The target is an SH3 domain-containing protein from Endozoicomonas. Its binding site is a patch of strands and loops in which exposed tryptophans and phenylalanines lie among charged residues, most of them acidic. The binder is a nanobody (VHH), and residues are numbered sequentially along each chain, not by an antibody scheme. Every structure and binding outcome described here is computed rather than measured.

Target sequence: MKTVKVLEDYQASFPDPVTFNEGDNLTLGKSDEEFPGWIWVTVSSGKEGWAPLPLIRRLSQKQGTAIEDYTARELNIKAGEELKILRELNAWAWVENRVKESGWVPVSKLDQTSDTSFG

Starting nanobody: EVQLLESGGGLVQPGGSLRLSCAASGFELDGGYMSWVRQAPGKGPEWVSGITITSDKTYYADSVKGRFTISRDNSKNTLYLQMNSLRAEDTAVYYCAKPSPMAFSGFFAYRGQGTLVTVSS

A model of the two together, with the target as the first chain:
């Protein structure tokens, strides 16, 4: 667990984040052509959004199951803010701010000049 | 190459209407999420509206709900924003955007050059 500073502001671009639980059936859409570690998913409630491929067991071209719980909730951040990085996945970091709010932010918005000892 | 081209902006009186268009090329509007974002002079970007392409679910910021309508025409590969009951506070450059799950594109993977909407009495 490490603390980093925010390099650039980031504001969430999708207001209704998809959420699923381990074992849920997922309908799979297209992978992003420029960001192939992400795939469009639809959950049983009808919510949809980008989800990381490593969290999905693909069963067919259009079907998969969730390997673990996931939410696409993002965190709005401002340059100079300090954040804890709790997890990194597909160039995104699950972070927590000083008031205990959490969400995904792009790794490129964070000062990555420090230790990256996790593989 | 992904390209987005906004049009339809202009000068309008308060209470008036405009319809913005966003012509997309280099990809098909056949999945994912598209949005409209606006930026007033000297302010940061503000999300306005979004649409999920497969299910046509629409989303609006509270400041525009009931006045703006997002839509699309897949046969023309085009996204629209119908803006009614315009107010001075709606004055901004409007961008359509293809948000990115990856960080290389800042706030969006792609946006166009924008179209200026000025609401002035």
């Amino acid at each position: 667990m490490k603390t980093v500073k925010v390099l650039e502001d980031y504001q969430a671009s999708f207001p209704d984040p998809v959420t699923f639980n381990e074992g849920d059936n997922l309908t799979l859409g297209k992978s992003d052509e420029e960001f192939p570690g992400w795939i469009w998913v639809t959950v049983s409630s009808g919510k949809e959004g980008w989800a990381p491929l490593p969290l999905i067991r693909r069963l067919s071209q259009k079907q998969g199951t969730a390997i673990e719980d996931y939410t696409a909730r993002e965190l709005n951040i401002k340059a100079g803010e300090e954040l804890k990085i709790l997890r990194e996945l597909n160039a995104w970091a699950w972070v927590e701010n000083r008031v205990k709010e959490s969400g995904w932010v792009p790794v490129s918005k964070l000062d990555q000049t420090s230790d990256t000892s996790f593989g | 190459e992904v390209q987005l081209l906004e049009s339809g902006g202009g000068l309008v009186q308060p209470g008036g209407s405009l319809r913005l268009s966003c012509a997309a090329s280099g990809f098909e509007l056949d999945g994912g999420y598209m949005s409209w974002v606006r930026q007033a002079p000297g302010k940061g970007p503000e999300w306005v509206s979004g649409i999920t392409i497969t299910s046509d679910k629409t989303y609006y910021a509270d400041s525009v709900k009931g006045r703006f309508t997002i839509s699309r025409d897949n046969s023309k590969n085009t996204l629209y924003l119908q803006m009614n009951s315009l107010r001075a506070e709606d004055t901004a450059v409007y961008y359509c955007a293809k948000p990115s799950p990856m960080a290389f594109s800042g706030f969006f993977a792609y946006r166009g050059q924008g179209t200026l909407v000025t609401v002035s009495s």

In the starting model, CDR3 lies against target F35, W38 and W50, while CDR2 reaches target F14, P15 and E48. CDR1 touches target F14 and W40 and forms a salt bridge with K30. Each variant is built on, and compared with, the best design so far, called the reference.

S55A+Y59W changes CDR2, where S55 hydrogen-bonds to target E48 and Y59 rests on target F14 and P15. The variant is a poorer predicted binder. It cannot be placed reliably on the target, so its contacts are unknown. Losing the serine hydroxyl or having to fit a larger ring could be responsible.

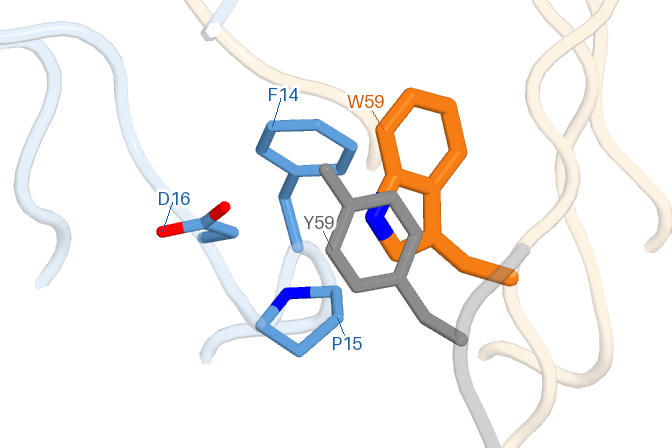
Y59W is shown beside target F14, P15 and D16, with the old side chain gray, the new one orange and target residues blue. Throughout, dashed lines are the polar contacts of just the one model drawn; the discussion ignores those that don't recur across predictions.

In CDR3, S100T+M102P+F108E replaces a serine lying against target F35, a methionine on target F35 and W38, and a phenylalanine with no consistent partner. This is a far better predicted binder and becomes the reference. The nanobody shifts on the site: T100 keeps target F35 and adds a hydrogen bond to W92, P102 nestles against target W38, W92 and W104, and E108 meets target P106. Framework W47 also gains target S13, and binder T54 bonds to target E48. Proline stiffens a loop and fits well against aromatic faces, which may explain part of the gain, though the three mutations share the credit.

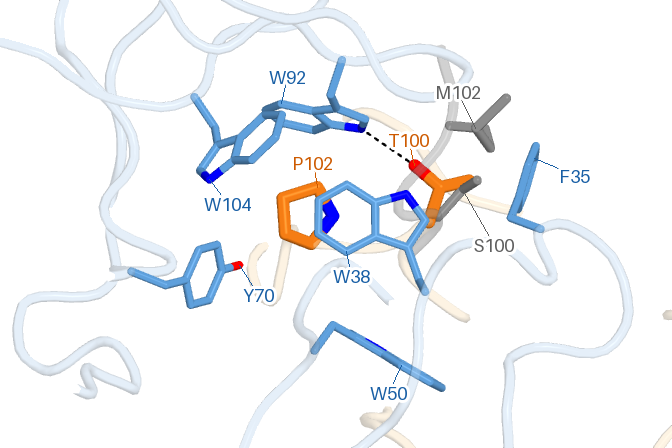
M102P and S100T are shown near target F35, W38, W92 and W104, with the earlier binder superimposed on the variant's pose.

T100V+F104V alters the threonine that touches target F35 and bonds to W92, along with a CDR3 phenylalanine on target F14. The result is a poorer predicted binder. Both valines keep the nonpolar contacts, but V100 cannot bond to target W92, and the link from binder T54 to target E48 disappears. The missing hydroxyl, the smaller surface at 104, or both may account for the decline.

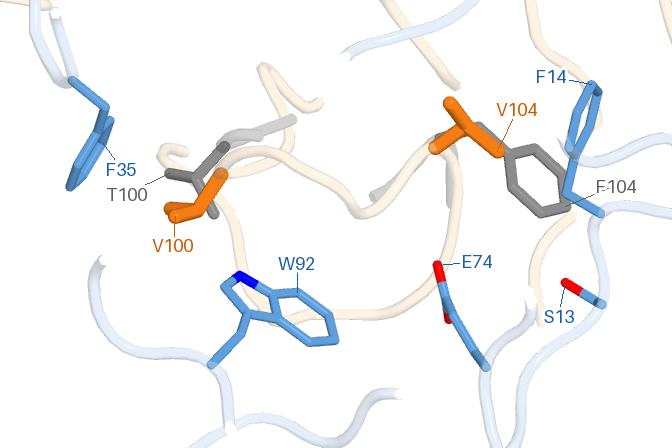
F104V and T100V are shown with target F14, F35, E74 and W92.

Binder D30 in CDR1 pairs with target K30, and binder Y59 leans on target F14. Changing them with D30T+Y59I gives a poorer predicted binder. T30 has no lasting contact, while I59 still reaches target F14. The lost salt bridge is one plausible cost, and isoleucine may also be an incomplete substitute for an aromatic ring.

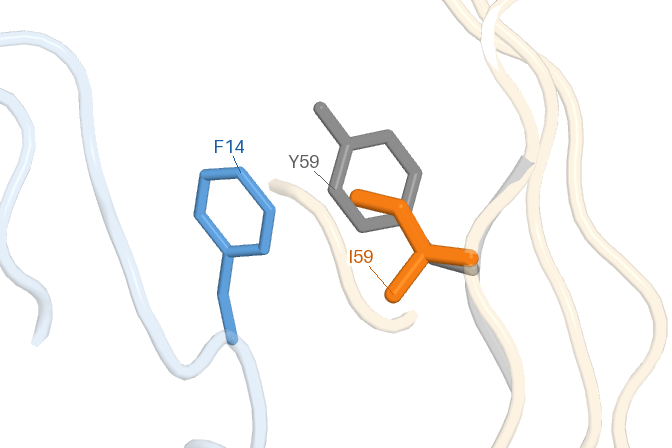
Y59I is shown next to target F14.

G32Y puts a large ring on a CDR1 glycine that only grazes target W40 and W50. It is a poorer predicted binder than the reference. The tyrosine merely brushes target D32 and E33. Binder I53 gains target W40 and W50 and the T54 backbone bonds to target E48, but binder D30 loses its salt bridge. The ring seems to rearrange its neighbours without finding a useful seat itself.

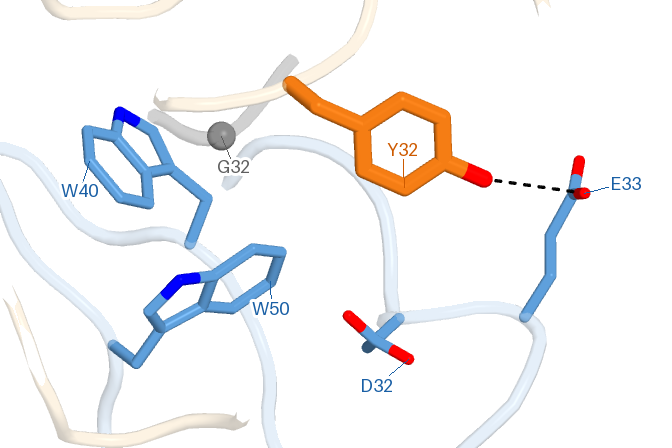
G32Y is shown with target D32, E33, W40 and W50.

P102L+E108L places leucines where the proline meets target W38, W92 and W104 and the glutamate meets target P106. This variant is a far poorer predicted binder. L102 touches the same tryptophans, but L108 only skims target W92. The hydrogen bonds from the binder's P101 backbone to target W92 and from T54 to target E48 are gone. Hydrophobicity alone appears insufficient here, and loop shape probably matters too.

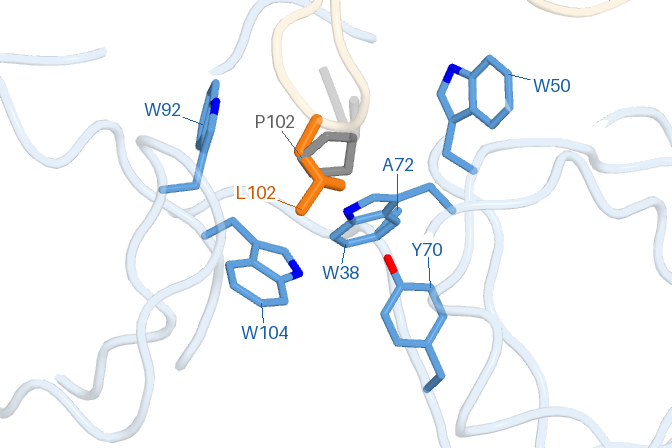
P102L is shown among target W38, W50, Y70, W92 and W104.

Y59F+P101L+F104Q changes two residues on target F14, together with P101, which lies against target D32, F35, W38 and W50 and bonds through its backbone to W92. The combination is a far poorer predicted binder. F59 touches target F14 and P15, and Q104 keeps F14 while adding a backbone bond to target E74. L101, however, is left with only glancing contact to target W38 and W92. Loss of the proline's snug fit is the likeliest cause, although this variant does not isolate it.

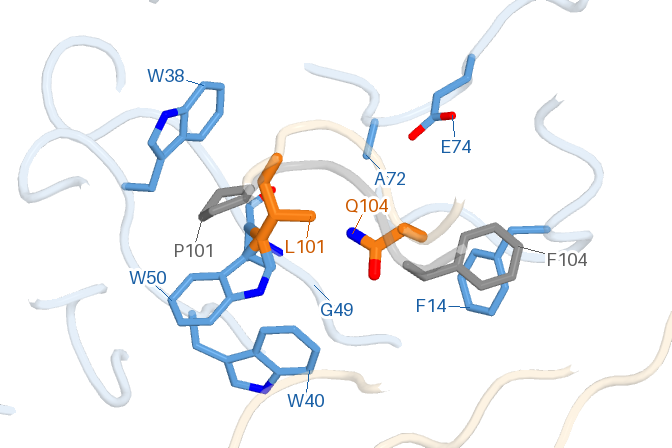
P101L and F104Q are shown with target F14, W38, W40, W50 and E74.

P101D changes that proline alone, putting a carboxylate in its place beside target D32, F35, W38 and W50. It makes a far poorer predicted binder. D101 touches and hydrogen-bonds to target W92 but abandons the other partners. Nearby, binder K98 switches its salt bridge from target D32 to E34, and P102 trades target W104 for W50. A charged group probably suits this aromatic, acid-edged surface badly, and together with the leucine result this suggests a need for proline's compact ring.

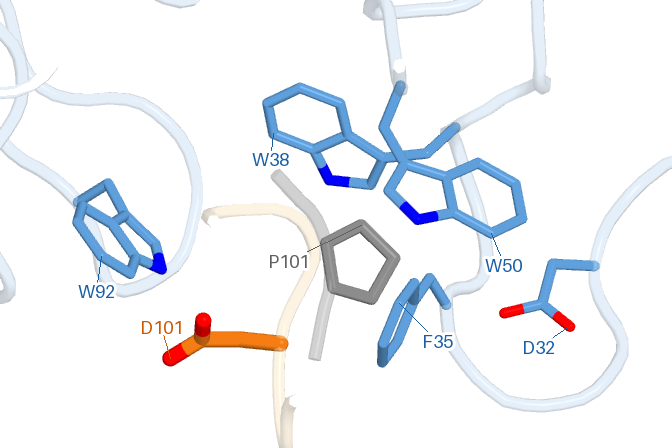
P101D is shown with target D32, F35, W38, W50 and W92.

T52S+A103L trims a CDR2 threonine that touches target W40 and bonds to E48, and enlarges a CDR3 alanine resting on target W92. The pair yields a poorer predicted binder. S52 keeps the hydrogen bond but leaves target W40, while L103 touches target E74 as well as W92. Binder T54 exchanges its bond to target E48 for contact with W40. Reduced packing at 52 or crowding at 103 could explain the result.

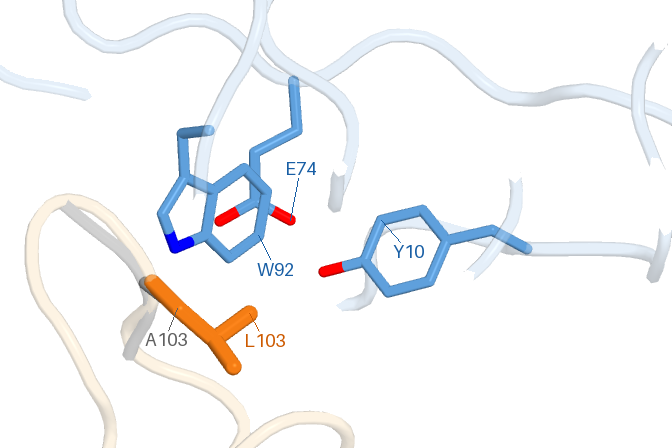
A103L is shown beside target Y10, E74 and W92.

E28T+T52F changes a CDR1 glutamate with no regular contact and the same threonine on target W40 and E48. The variant is a better predicted binder, and both mutations are carried forward. F52 lies against target F14, W40 and E48, and binder F104 now reaches target W40, G49 and W50. The added aromatic packing apparently outweighs the loss of hydrogen bonds from binder 52 and 54 to target E48 and of salt bridges to target K30 and D32. T28 remains off the interface, though a contribution from it cannot be excluded.

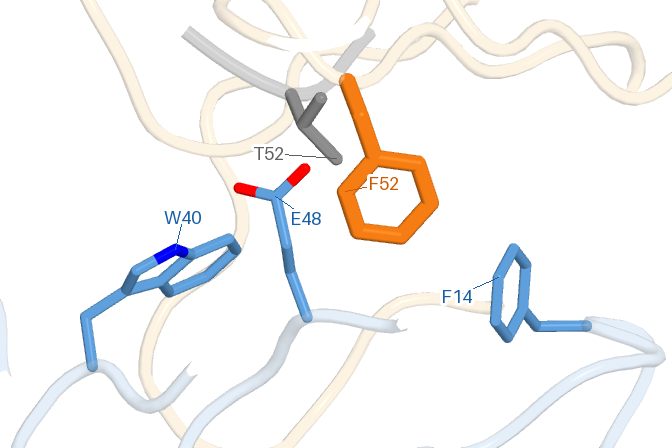
T52F is shown with target F14, W40 and E48.

G31D adds an acidic side chain at a CDR1 position that has no stable contact with the target. This gives a better predicted binder, which becomes the reference. D31 forms a salt bridge with target K30, the lysine formerly paired with binder D30. With only one residue changed, that charge pair is the likely source of the gain.

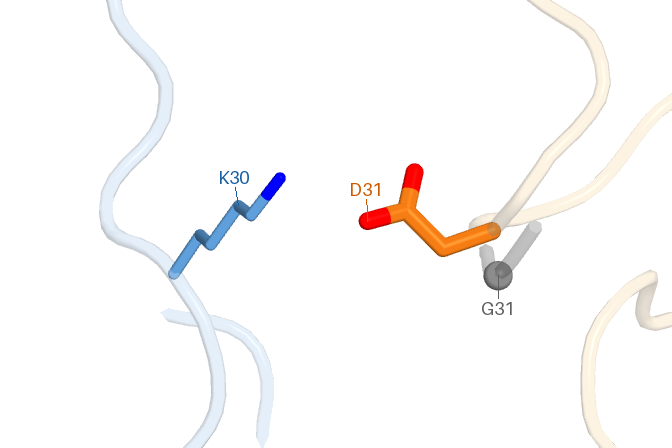
G31D is shown next to target K30.

Y33K+S55I+S105T spans all three CDRs. Y33 rests on target F14, and S55 bonds to target E48. S105 touches target A12 and bonds to E74 and to the backbone of S13 and F14. The variant is a far poorer predicted binder. K33 moves to target W50, I55 touches E48 without bonding, and T105 swaps the serine's network for a bond to target Y10. Binder K57 and Y59 also lose their bonds to target G46 and D16. The loss of so much polar anchoring probably explains the drop, but it cannot be assigned to one mutation.

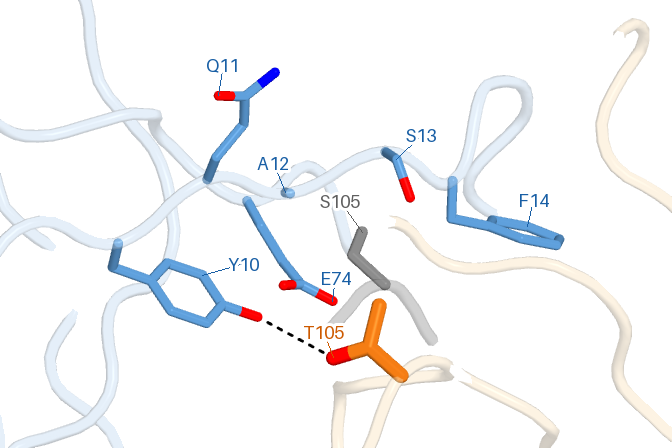
S105T is shown along target residues Y10 to F14 and beside E74.

F52G+P102L+E108L removes the ring lying on target F14, W40 and E48, and replaces the proline on target W38, W92 and W104. It also replaces E108, which in this reference touches target W92 and P106 and pairs with K109. A far poorer predicted binder results. No dependable binding arrangement emerges, so contacts cannot explain it, although disturbing two aromatic patches and a salt bridge at once would be expected to be costly.

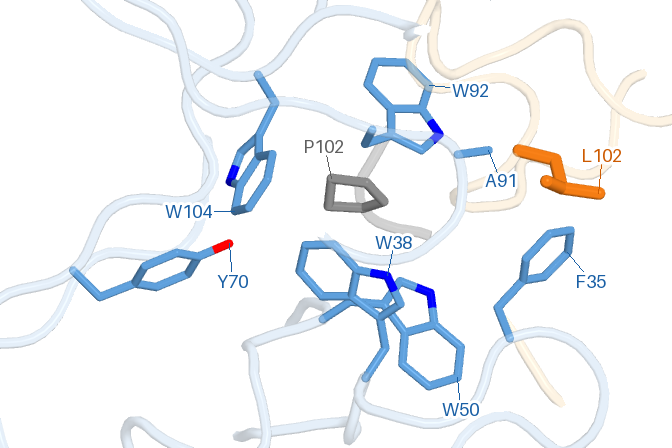
P102L is shown near target W38, W92 and W104, with the variant superimposed on the earlier design's pose.

F52I+P102S puts a branched aliphatic residue at the position facing target F14, W40 and E48, and a small polar one at the position facing target W38, W92 and W104. This is a far poorer predicted binder. The nanobody changes its seating, I52 misses target F14, and S102 retains only target W38. Binder W47 and F104 also come away from target F14. Both original rings may help hold the binder where its other residues can pack.

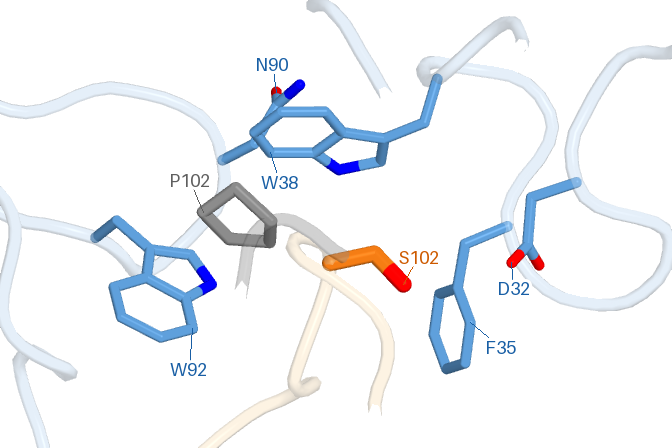
P102S is shown near target F35, W38 and W92, with the earlier binder superimposed on the variant's pose.

S55D+K57E+E108Q alters charge on two loops. S55 bonds to target E48, K57 bonds to the backbone of target G46, and E108 pairs with target K109. The variant is a far poorer predicted binder. D55 and E57 both sit near target E48, where they are likely to be repelled. Q108 still touches target W92 and P106 but lacks the salt bridge, so the electrostatics probably worsen in both places.

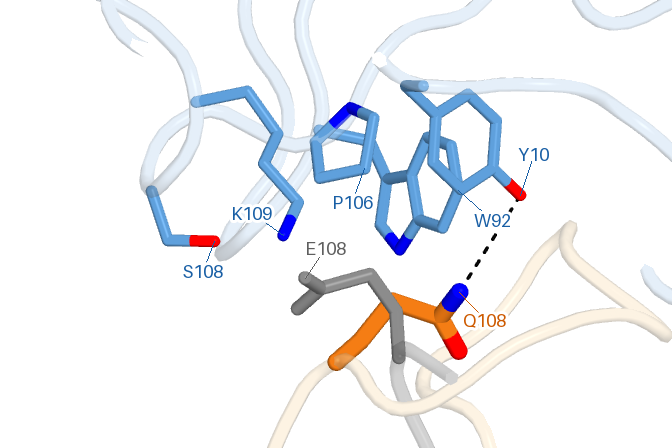
E108Q is shown with target W92, P106, S108 and K109.

F52T+Y59N restores the original threonine in place of the ring on target F14, W40 and E48, and shortens Y59, which touches target F14 and bonds to D16. Together they make a far poorer predicted binder. T52 regains its bond to target E48 but does not reach F14, and N59 finds no regular partner. Binder Y33 also leaves target F14, and S105 loses target A12 and S13. Uncovering target F14 seems to cost more than a hydrogen bond can repay.

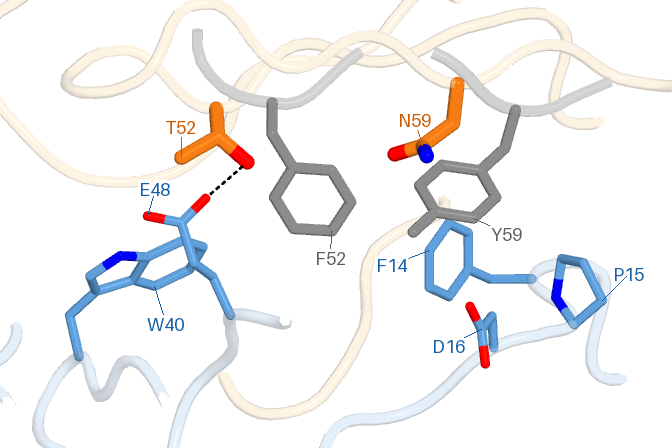
F52T and Y59N are shown with target F14, P15, D16, W40 and E48.

Y33F+F104L takes the hydroxyl from a tyrosine on target F14 and replaces F104, which spans target F14, W40, G49 and W50 and bonds through its backbone to E74. The outcome is a far poorer predicted binder. F33 keeps its contact, but L104 holds only target F14 and W40, and neighbouring S105 loses its bonds to target S13, F14 and E74. The ring at 104 may position this stretch of CDR3, although a role for the Y33 hydroxyl remains possible.

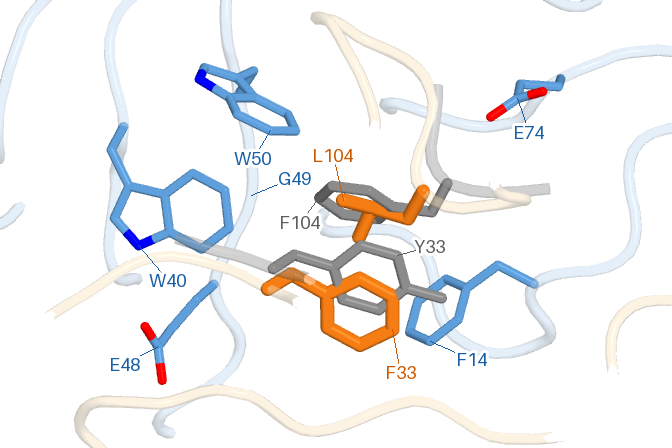
F104L and Y33F are shown with target F14, W40, G49, W50 and E74.

P102F sets an aromatic ring in place of the proline against target W38, W92 and W104. On its own, it gives a far poorer predicted binder. F102 keeps target W38 and W92 and gains a backbone bond to Y10, but misses W104. Binder A103 leaves target W92, F104 loses its bond to target E74, and K57 moves from target G46 to D16. As with the leucine and serine variants, the likely lesson is that proline's size and backbone constraint are hard to replace.

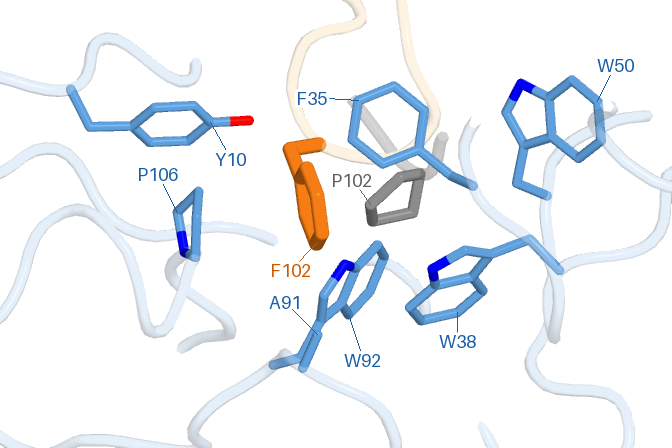
P102F is shown with target Y10, F35, W38, W50 and W92.

The best design overall is E28T+G31D+T52F+S100T+M102P+F108E. It is a far better predicted binder than the starting nanobody, and its interface is modelled with confidence.

Final nanobody: EVQLLESGGGLVQPGGSLRLSCAASGFTLDDGYMSWVRQAPGKGPEWVSGIFITSDKTYYADSVKGRFTISRDNSKNTLYLQMNSLRAEDTAVYYCAKPTPPAFSGFEAYRGQGTLVTVSS

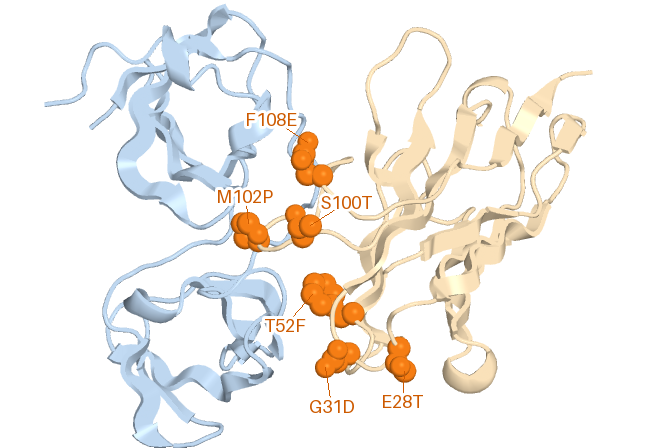
The final complex is shown with the target pale blue, the binder pale orange and the side chains that differ from the start as orange spheres.

The predictions favor a binder that covers two aromatic patches on this target. The patch formed by target F35, W38, W50, W92 and W104 takes compact, rigid prolines at binder 101 and 102, flanked by threonine at 100 and alanine at 103. The patch around target F14 and W40 takes aromatic side chains, with binder F52 and F104 touching both residues and Y33, W47 and Y59 gathered around F14. Around these patches, the models favor acids at binder 31 and 108 facing target K30 and K109, serine at 55 for target E48, lysine at 57 for the G46 backbone, and serine at 105 for target E74 and the S13 and F14 backbone. Single mutations support the choices at 31, 101 and 102, while the rest are inferred from contacts and combined changes.

The predictions argue against replacing either proline, even with a larger hydrophobic residue, and against shrinking the rings around target F14. They also disfavor a bulky residue at binder 32, acids near target E48, and changes that disturb the hydrogen bonds of binder S105.